Changing a nanobody against endoribonuclease YbeY

The nanobody covers a largely acidic surface of YbeY from Gammaproteobacteria, spanning a helix, several strands and a tryptophan-bearing loop. All structures and binding outcomes here are computed, and none is confirmed by measurement.

Target: MSTIVIDYQTESIPDDWLYPAEWRIQRWLDCALTVLAIDEALEVTIRLVDNDEITELNAEYRGKNAPTNVLSFPCDWDLPEEPRLLGDIVIAVQIVNQEAKAQKKKMEQHWAHMTIHGLLHLLDYDHIEEKEAQIMEDLERTILAQLGFPDPYCA

Starting binder: QVQLQESGGGLVQAGGSLRLSCTASGRSFSLYIMGWFRQAPGKDREFVAAIYGRGTYTDNAGSVKGRFTISRDNAKNTVYLQMNSLKPEDTAVYYCAAKLYRRSLRAEDFRYWGQGTQVTVSS

Modelled complex:
């Protein structure tokens, strides 16, 4: 039984671009919450964008005039109501697909990794310090392994 | 870049109702936190209400709680402020504002602003 509601936004990209169906995203996030032992009701926005849109968002949010594969916008409103709003995961469809091809990974494998990576950032995990990066990477490996995917950090 | 345009202001008698609208230009509207602020003559701009993404989460200033309702229509890139039971102290210029992310709902944390619409409540 899922405890996370997904606002899946695909309106800004062409319908014929390759991206995961919502039920796959739901499955990945449900698995992540199980591994993390989170049972509270949550909501997340996942917005799929092109390179131009993510460049604009990256410039506004991080001051970088460049595209990136994933942006996470945590929501820090102190709201009393459930579900708890985690924030937004914004994914550049072109970049993620190009990375999967360049790294010789199946599309689903790389998308699952990017989505879980974005979720962990919303939950305030960070890989800036070496110890914290190892914790985050180990969680990603554990979640992906439970979904049947190989270690994303294995060359 | 977001451009905001308010409409719907005017003169209304105390106890009356008014609905403000704000249209936004640009894409990614559904990612923005949208807010309403107001400024009475000689006073600082104050927070009125805010609404997140899909419209599930809202916050209202204590002075308007129960009387004002913020809502949004993401298909029309529009945010609304329904103002009921208006009082003379609600007289102000009302501003629409937008931001992508921030912990607080203070005016200094909002990046984009409309030009404002006057609301006047007569006794």
């Amino acid at each position: 039984m899922s405890t996370i509601v997904i606002d899946y936004q695909t309106e800004s990209i062409p319908d014929d671009w390759l991206y995961p169906a919502e039920w796959r995203i739901q499955r990945w996030l449900d698995c992540a919450l199980t591994v993390l032992a989170i049972d509270e009701a949550l909501e997340v926005t996942i917005r799929l964008v092109d390179n131009d849109e993510i460049t604009e968002l990256n410039a506004e949010y991080r001051g970088k005039n460049a595209p990136t594969n994933v942006l996470s916008f945590p929501c820090d409103w102190d709201l009393p109501e459930e579900p708890r709003l985690l924030g937004d995961i914004v994914i550049a469809v072109q970049i993620v697909n190009q990375e999967a091809k360049a790294q010789k990974k199946k599309m689903e494998q790389h998308w699952a990794h990017m989505t879980i990576h974005g979720l962990l950032h919303l939950l305030d995990y960070d890989h800036i310090e070496e110890k914290e990066a190892q914790i985050m990477e180990d969680l990603e490996r554990t979640i992906l392994a439970q979904l049947g995917f190989p270690d994303p950090y294995c060359a | 870049q977001v451009q905001l345009q308010e409409s719907g202001g005017g003169l209304v008698q105390a106890g009356g109702s008014l609905r403000l609208s704000c249209t936004a230009s640009g894409r990614s509207f559904s990612l923005y936190i949208m807010g309403w602020f107001r400024q009475a003559p000689g006073k600082d701009r104050e927070f009125v209400a805010a609404i997140y993404g899909r419209g599930t989460y809202t916050d209202n200033a204590g002075s308007v709680k129960g009387r004002f309702t913020i809502s949004r229509d993401n298909a029309k890139n529009t945010v609304y402020l329904q103002m009921n039971s208006l009082k003379p102290e609600d007289t102000a210029v009302y501003y629409c504002a937008a931001k992508l992310y921030r912990r607080s709902l203070r005016a200094e944390d909002f990046r984009y602003w409309g030009q404002g619409t006057q609301v006047t409540v007569s006794s």

Residues are numbered sequentially along each chain, without an antibody scheme. Every change is in the binder, and each mutant is built on and compared with the incumbent, the best design so far.

1. Does Y57R/L105I favour binding or disfavour it? The prediction favours it, and both changes are kept. In CDR2, Arg57 preserves the tyrosine's packing on target Leu79 and Leu85 and its hydrogen bond to the Pro83 backbone, while adding a salt bridge to Glu81. In CDR3, Ile105 loses the leucine's contact with target Trp77. A positive charge plausibly suits this acidic loop, but neither change is tested alone.

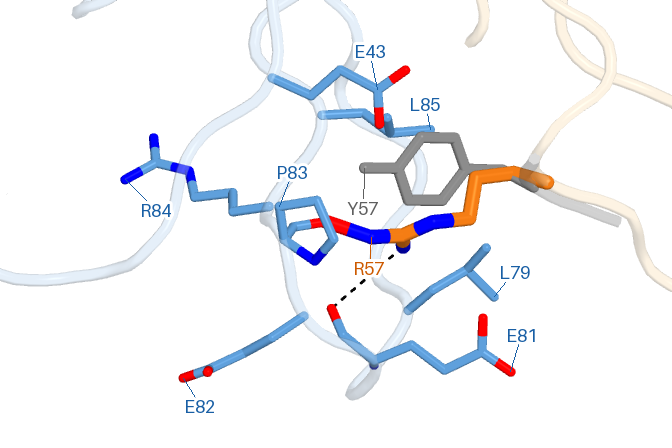
Y57R beside target Leu79, Glu81, Pro83 and Leu85, with the old side chain gray, the new one orange and target residues blue. Throughout, dashed lines are the polar contacts of just the one model drawn; a bond that most other predictions lack is treated as absent in the text.

2. Should we expect R111V to bind better or worse than the incumbent? Neither, it is predicted to be about the same, so Arg111 stays. This CDR3 arginine packs on target Glu60, forms a salt bridge with it and hydrogen bonds to its backbone. Valine makes no lasting contact, which suggests those interactions are dispensable.

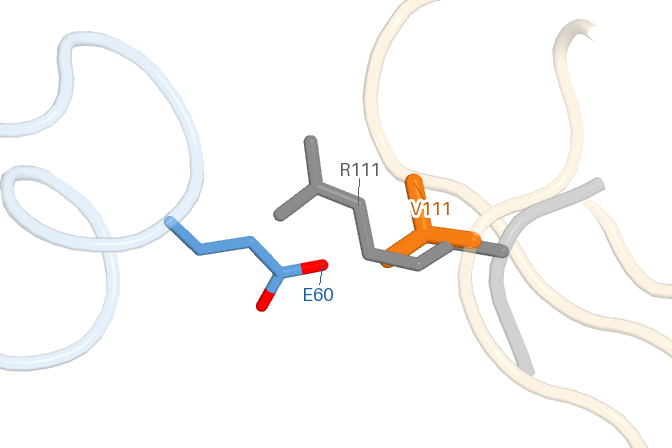
R111V beside target Glu60.

3. Is Y101I worth synthesizing for tighter binding? Probably not; predicted binding looks unchanged, and the incumbent stands. Tyr101 in CDR3 only grazes target Tyr61 and Pro74, whereas isoleucine packs on Tyr61. Binder Arg102 gains a salt bridge to target Asp88, but binder Arg57 and Arg111 lose packing, so gains and losses may cancel.

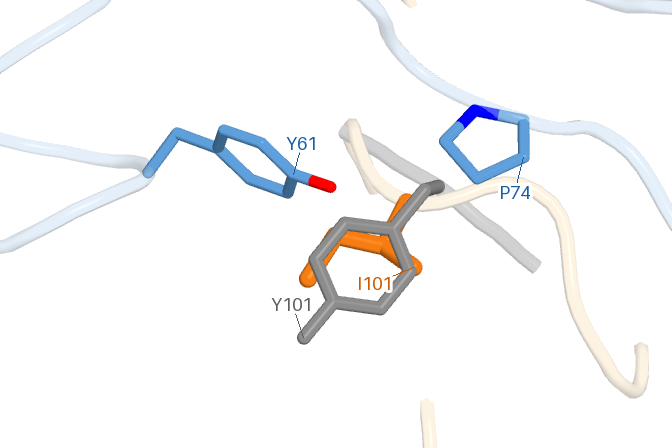
Y101I near target Tyr61 and Pro74.

4. Is I51Y a better binder, a worse one, or equivalent? Worse, as modelled, and it is discarded. Ile51 in CDR2 just brushes target Trp77, and tyrosine finds no stable partner. Binder Ala50 and Asp59 lose their packing on Trp77, although Ile105 gains some. The bulky ring may disturb how CDR2 sits.

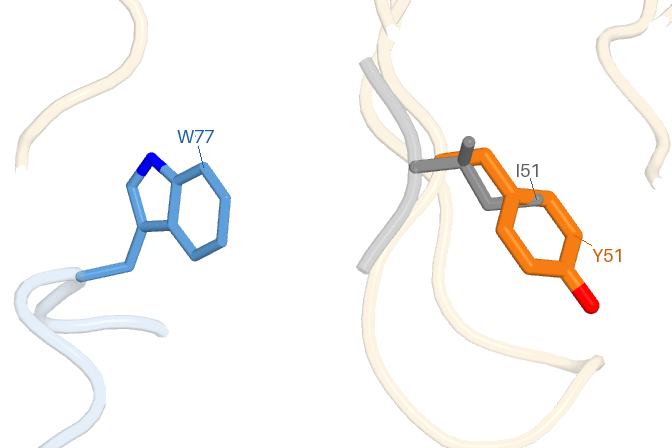
I51Y near target Trp77.

5. After T58I, does the binder attach better than before? No, it is expected to attach about as before, and Thr58 remains. This CDR2 threonine lies at the fringe of target Trp77 and Leu79. Isoleucine only skims Trp77, so its extra hydrophobic surface apparently has little to rest against.

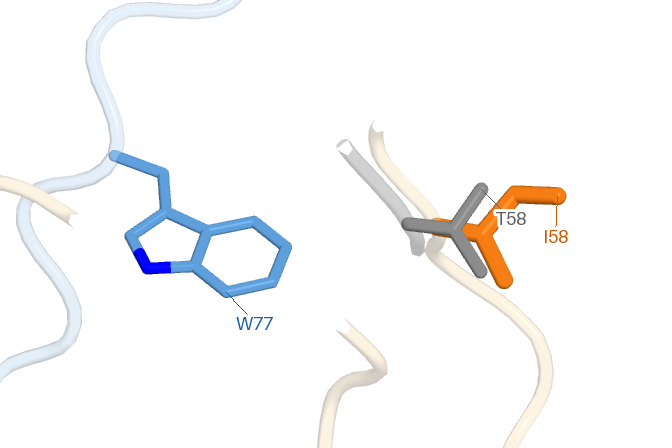
T58I near target Trp77.

6. Does I51V help, hurt, or make no difference? It is computed to be neutral and is not adopted. Valine gives up the isoleucine's faint touch on target Trp77, and binder Arg111 loses its hydrogen bond to the Glu60 backbone. A smaller aliphatic residue seems tolerable at this CDR2 position.

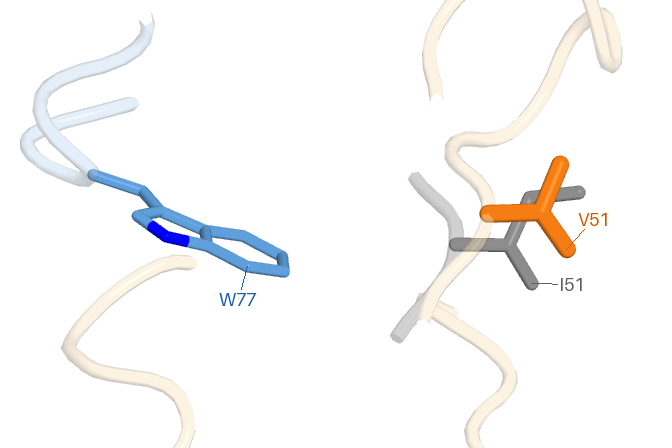
I51V near target Trp77.

7. Is binding favoured or disfavoured by Y101G/S104G? Favoured, in the prediction, and this mutant becomes the incumbent. Gly101, like the tyrosine, scarcely reaches the target, and position 104 has no firm contact before or after. Elsewhere, binder Arg57 and Ile105 gain packing on target Trp77 as Asp59 loses it, and Arg102 packs on target Cys75. Glycine may let CDR3 settle differently, though the two changes cannot be separated.

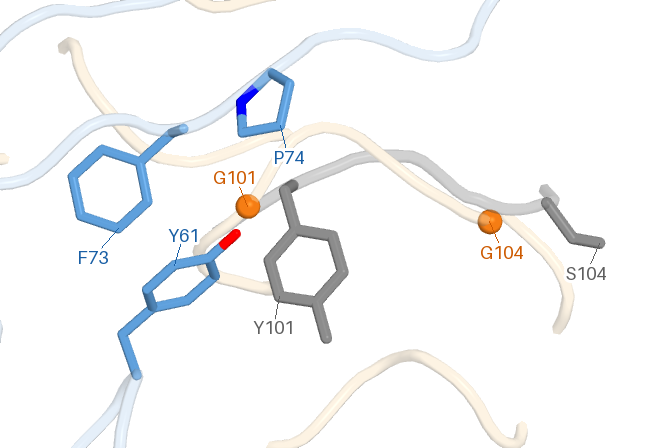
Y101G/S104G near target Tyr61, Phe73 and Pro74.

8. Would L100G/I105F bind better or worse than the incumbent? Far worse, by prediction, and both changes are rejected. In the incumbent's CDR3, Leu100 packs on target Leu57, Glu60 and Phe73, and Ile105 on Trp77. The mutant cannot be placed reliably, so its contacts are unknown. Losing a hydrophobic anchor, adding a bulky ring, or both could be responsible.

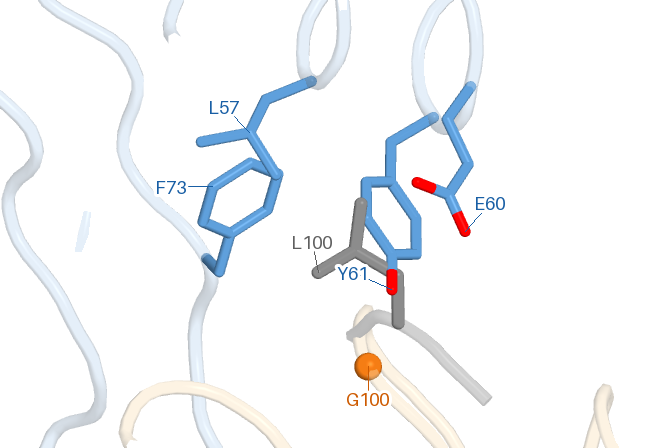
L100G with target Leu57, Glu60, Tyr61 and Phe73.

9. If the goal is tighter binding, is K99G/I105N worth making? Yes, likely so, as predicted binding improves; both CDR3 changes carry forward. Lys99 has no regular partner, and glycine only brushes target Tyr61. Asn105 gives up the packing on target Trp77, which binder Asp59 regains. In CDR1, Arg27 and Ser30 gain backbone hydrogen bonds to target Arg47 and Gln9, while other hydrogen bonds disappear. These exchanges do not clearly explain the improvement.

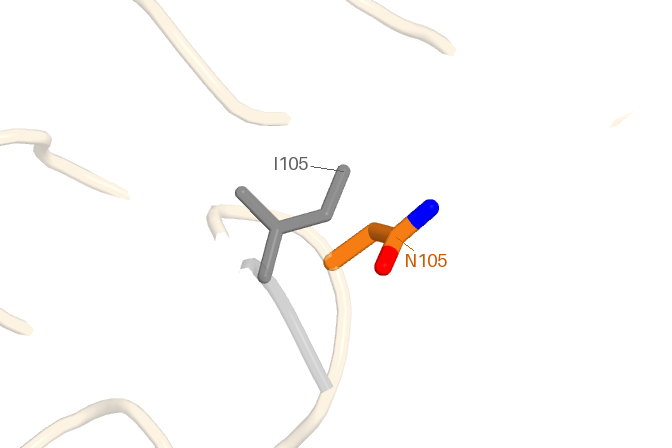
I105N, with the old binder laid onto the new pose and no target residue close enough to draw.

10. How does S30G/R111K compare: better, worse, or equivalent? Equivalent in the model, so neither change is kept. In CDR1, Gly30 retains the backbone hydrogen bond to target Gln9 but loses the serine's bond to Glu11. Lys111 reproduces the arginine's contacts with target Glu60 and Tyr61. As with valine, position 111 appears forgiving.

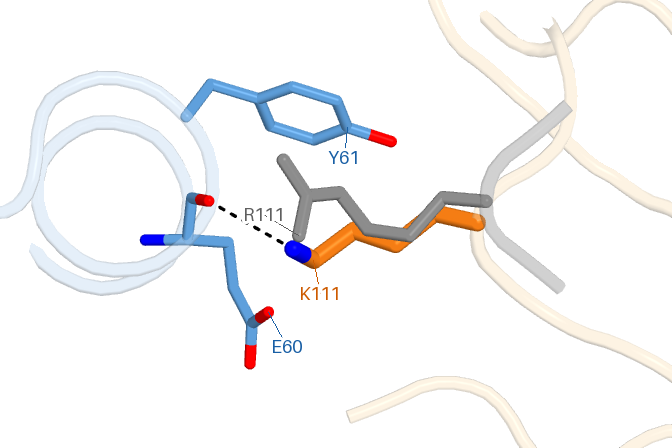
R111K beside target Glu60 and Tyr61.

11. With Y52N, does the binder attach better? Yes, it is predicted to, and Asn52 joins the incumbent. Tyr52 in CDR2 hydrogen bonds to target Thr45, Asp88 and the Gly87 backbone, and packs on Leu85. Asparagine merely grazes Glu43, Trp77 and Leu85. Its own contacts cannot explain the gain, but a smaller residue may let others settle around target Trp77: binder Asp59 now hydrogen bonds to it and Arg103 packs on it, although Arg57 no longer does.

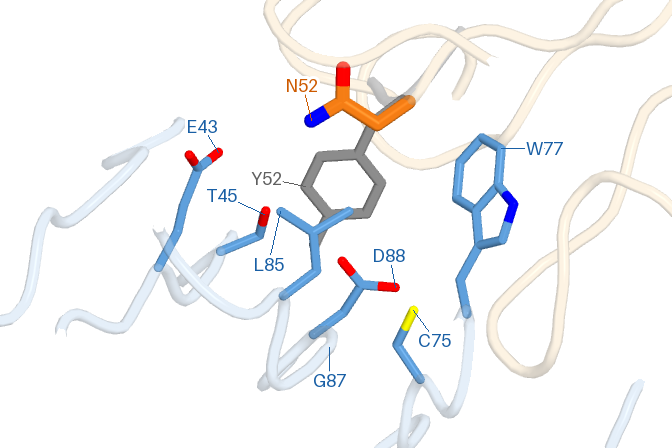
Y52N among target Glu43, Thr45, Trp77, Leu85 and Asp88.

12. Is N105Y helpful, harmful, or neutral? Harmful, with a large predicted drop, so Asn105 stays. Asparagine hardly meets target Trp77, while tyrosine packs against it. Binder Ala50 meanwhile loses its own Trp77 contact, and Ser30 rearranges its hydrogen bonds. A ring here may crowd CDR2, which would also fit the earlier mutant carrying Phe105.

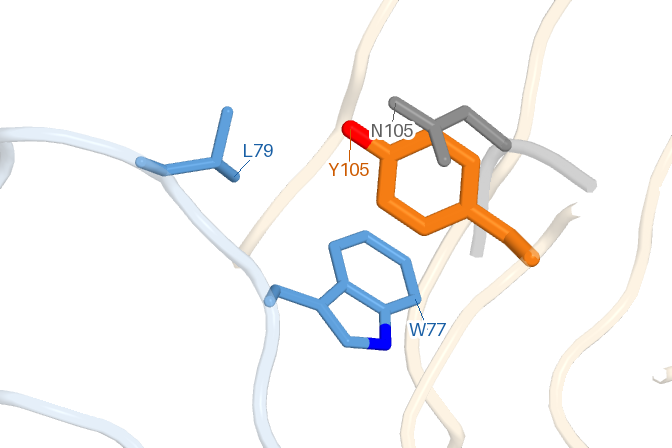
N105Y beside target Trp77 and Leu79.

13. Does I51L favour or disfavour binding? Neither, it seems from the prediction, and Ile51 remains. Leucine touches target Trp77 as lightly as isoleucine does, and binder Arg102 gains a salt bridge to target Asp76 without evident benefit. Together, the changes at 51 suggest room for aliphatic side chains but not for tyrosine.

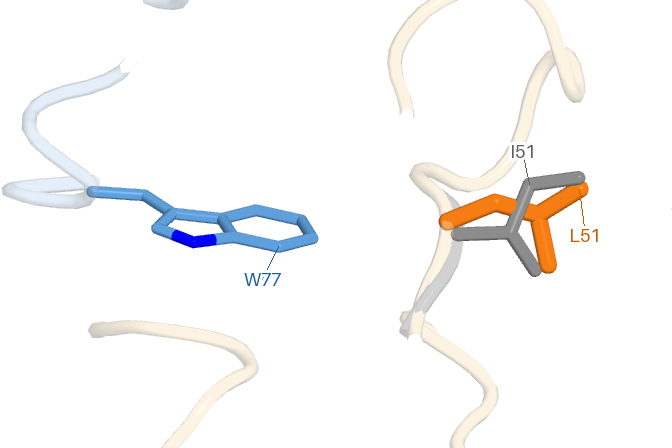
I51L near target Trp77.

14. Is D59R expected to bind better or worse than the incumbent? Worse; predicted binding drops, and Asp59 is retained. This CDR2 aspartate hydrogen bonds to target Trp77 and packs on Trp77 and Leu79. Arginine keeps only the Trp77 packing, and binder Arg102 loses its backbone bond to target Pro74. Despite the target's acidity, this hydrophobic spot seems to prefer the shorter aspartate.

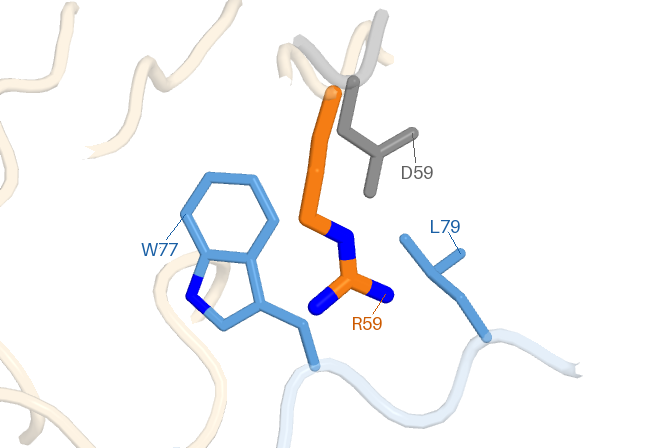
D59R beside target Trp77 and Leu79.

15. Would R102G be worth synthesizing for tighter binding? Yes, probably; it is predicted to bind better and is kept. Arg102 in CDR3 bonds backbone to backbone with target Pro74, Asp76 and Trp77. Glycine preserves the Pro74 and Asp76 bonds, which need no side chain. Binder Ser30 gains hydrogen bonds to target Gln9 and Arg47, and Asn52 packs on Leu85, while Asp59 loses its hydrogen bond to Trp77. Removing the long side chain may ease the fit.

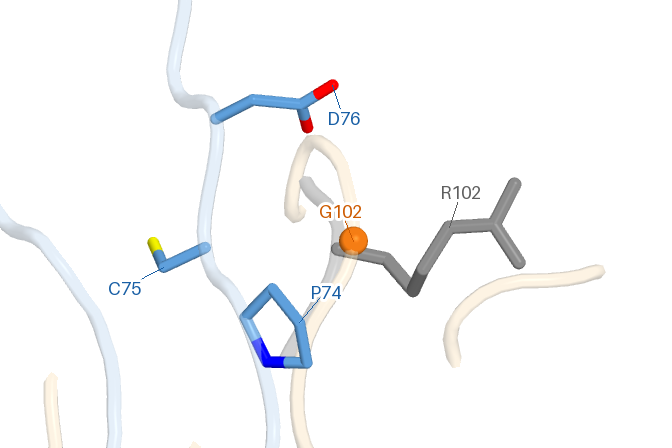
R102G beside target Pro74, Cys75 and Asp76.

The best design carries Y52N/Y57R/K99G/Y101G/R102G/S104G/L105N. It is predicted to bind far better than the start, with a confidently modelled interface.

Final binder: QVQLQESGGGLVQAGGSLRLSCTASGRSFSLYIMGWFRQAPGKDREFVAAINGRGTRTDNAGSVKGRFTISRDNAKNTVYLQMNSLKPEDTAVYYCAAGLGGRGNRAEDFRYWGQGTQVTVSS

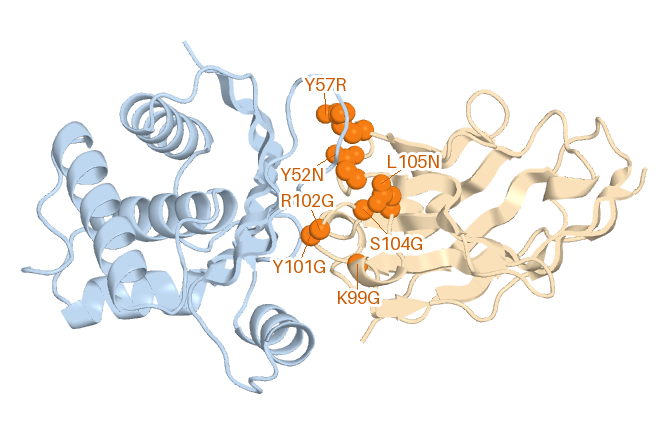
The final complex, with the target pale blue, the binder pale orange and side chains that differ from the start as orange spheres.

Against YbeY, the predictions favour positive charges placed at specific acidic residues: binder Arg27 at target Asp50 and Glu53, Arg54 at Glu43, and Arg57 at Glu81. Hydrophobic packing comes from binder Leu31 near target Val90, Ile33 and Ala50 on Trp77, and Leu100 on Tyr61 and Phe73. Binder Ser28, Ser30 and Tyr112 supply hydrogen bonds. Many of these positions are never varied, so their roles rest on modelled contacts alone.

The predictions also favour a glycine-rich CDR3 whose backbone bonds to the target from Pro74 to Trp77, with compact polar residues at binder positions 52, 59 and 105. Positions 58 and 111 appear tolerant. They disfavour tyrosine at 51 or 105, arginine at 59, and glycine at 100 combined with phenylalanine at 105.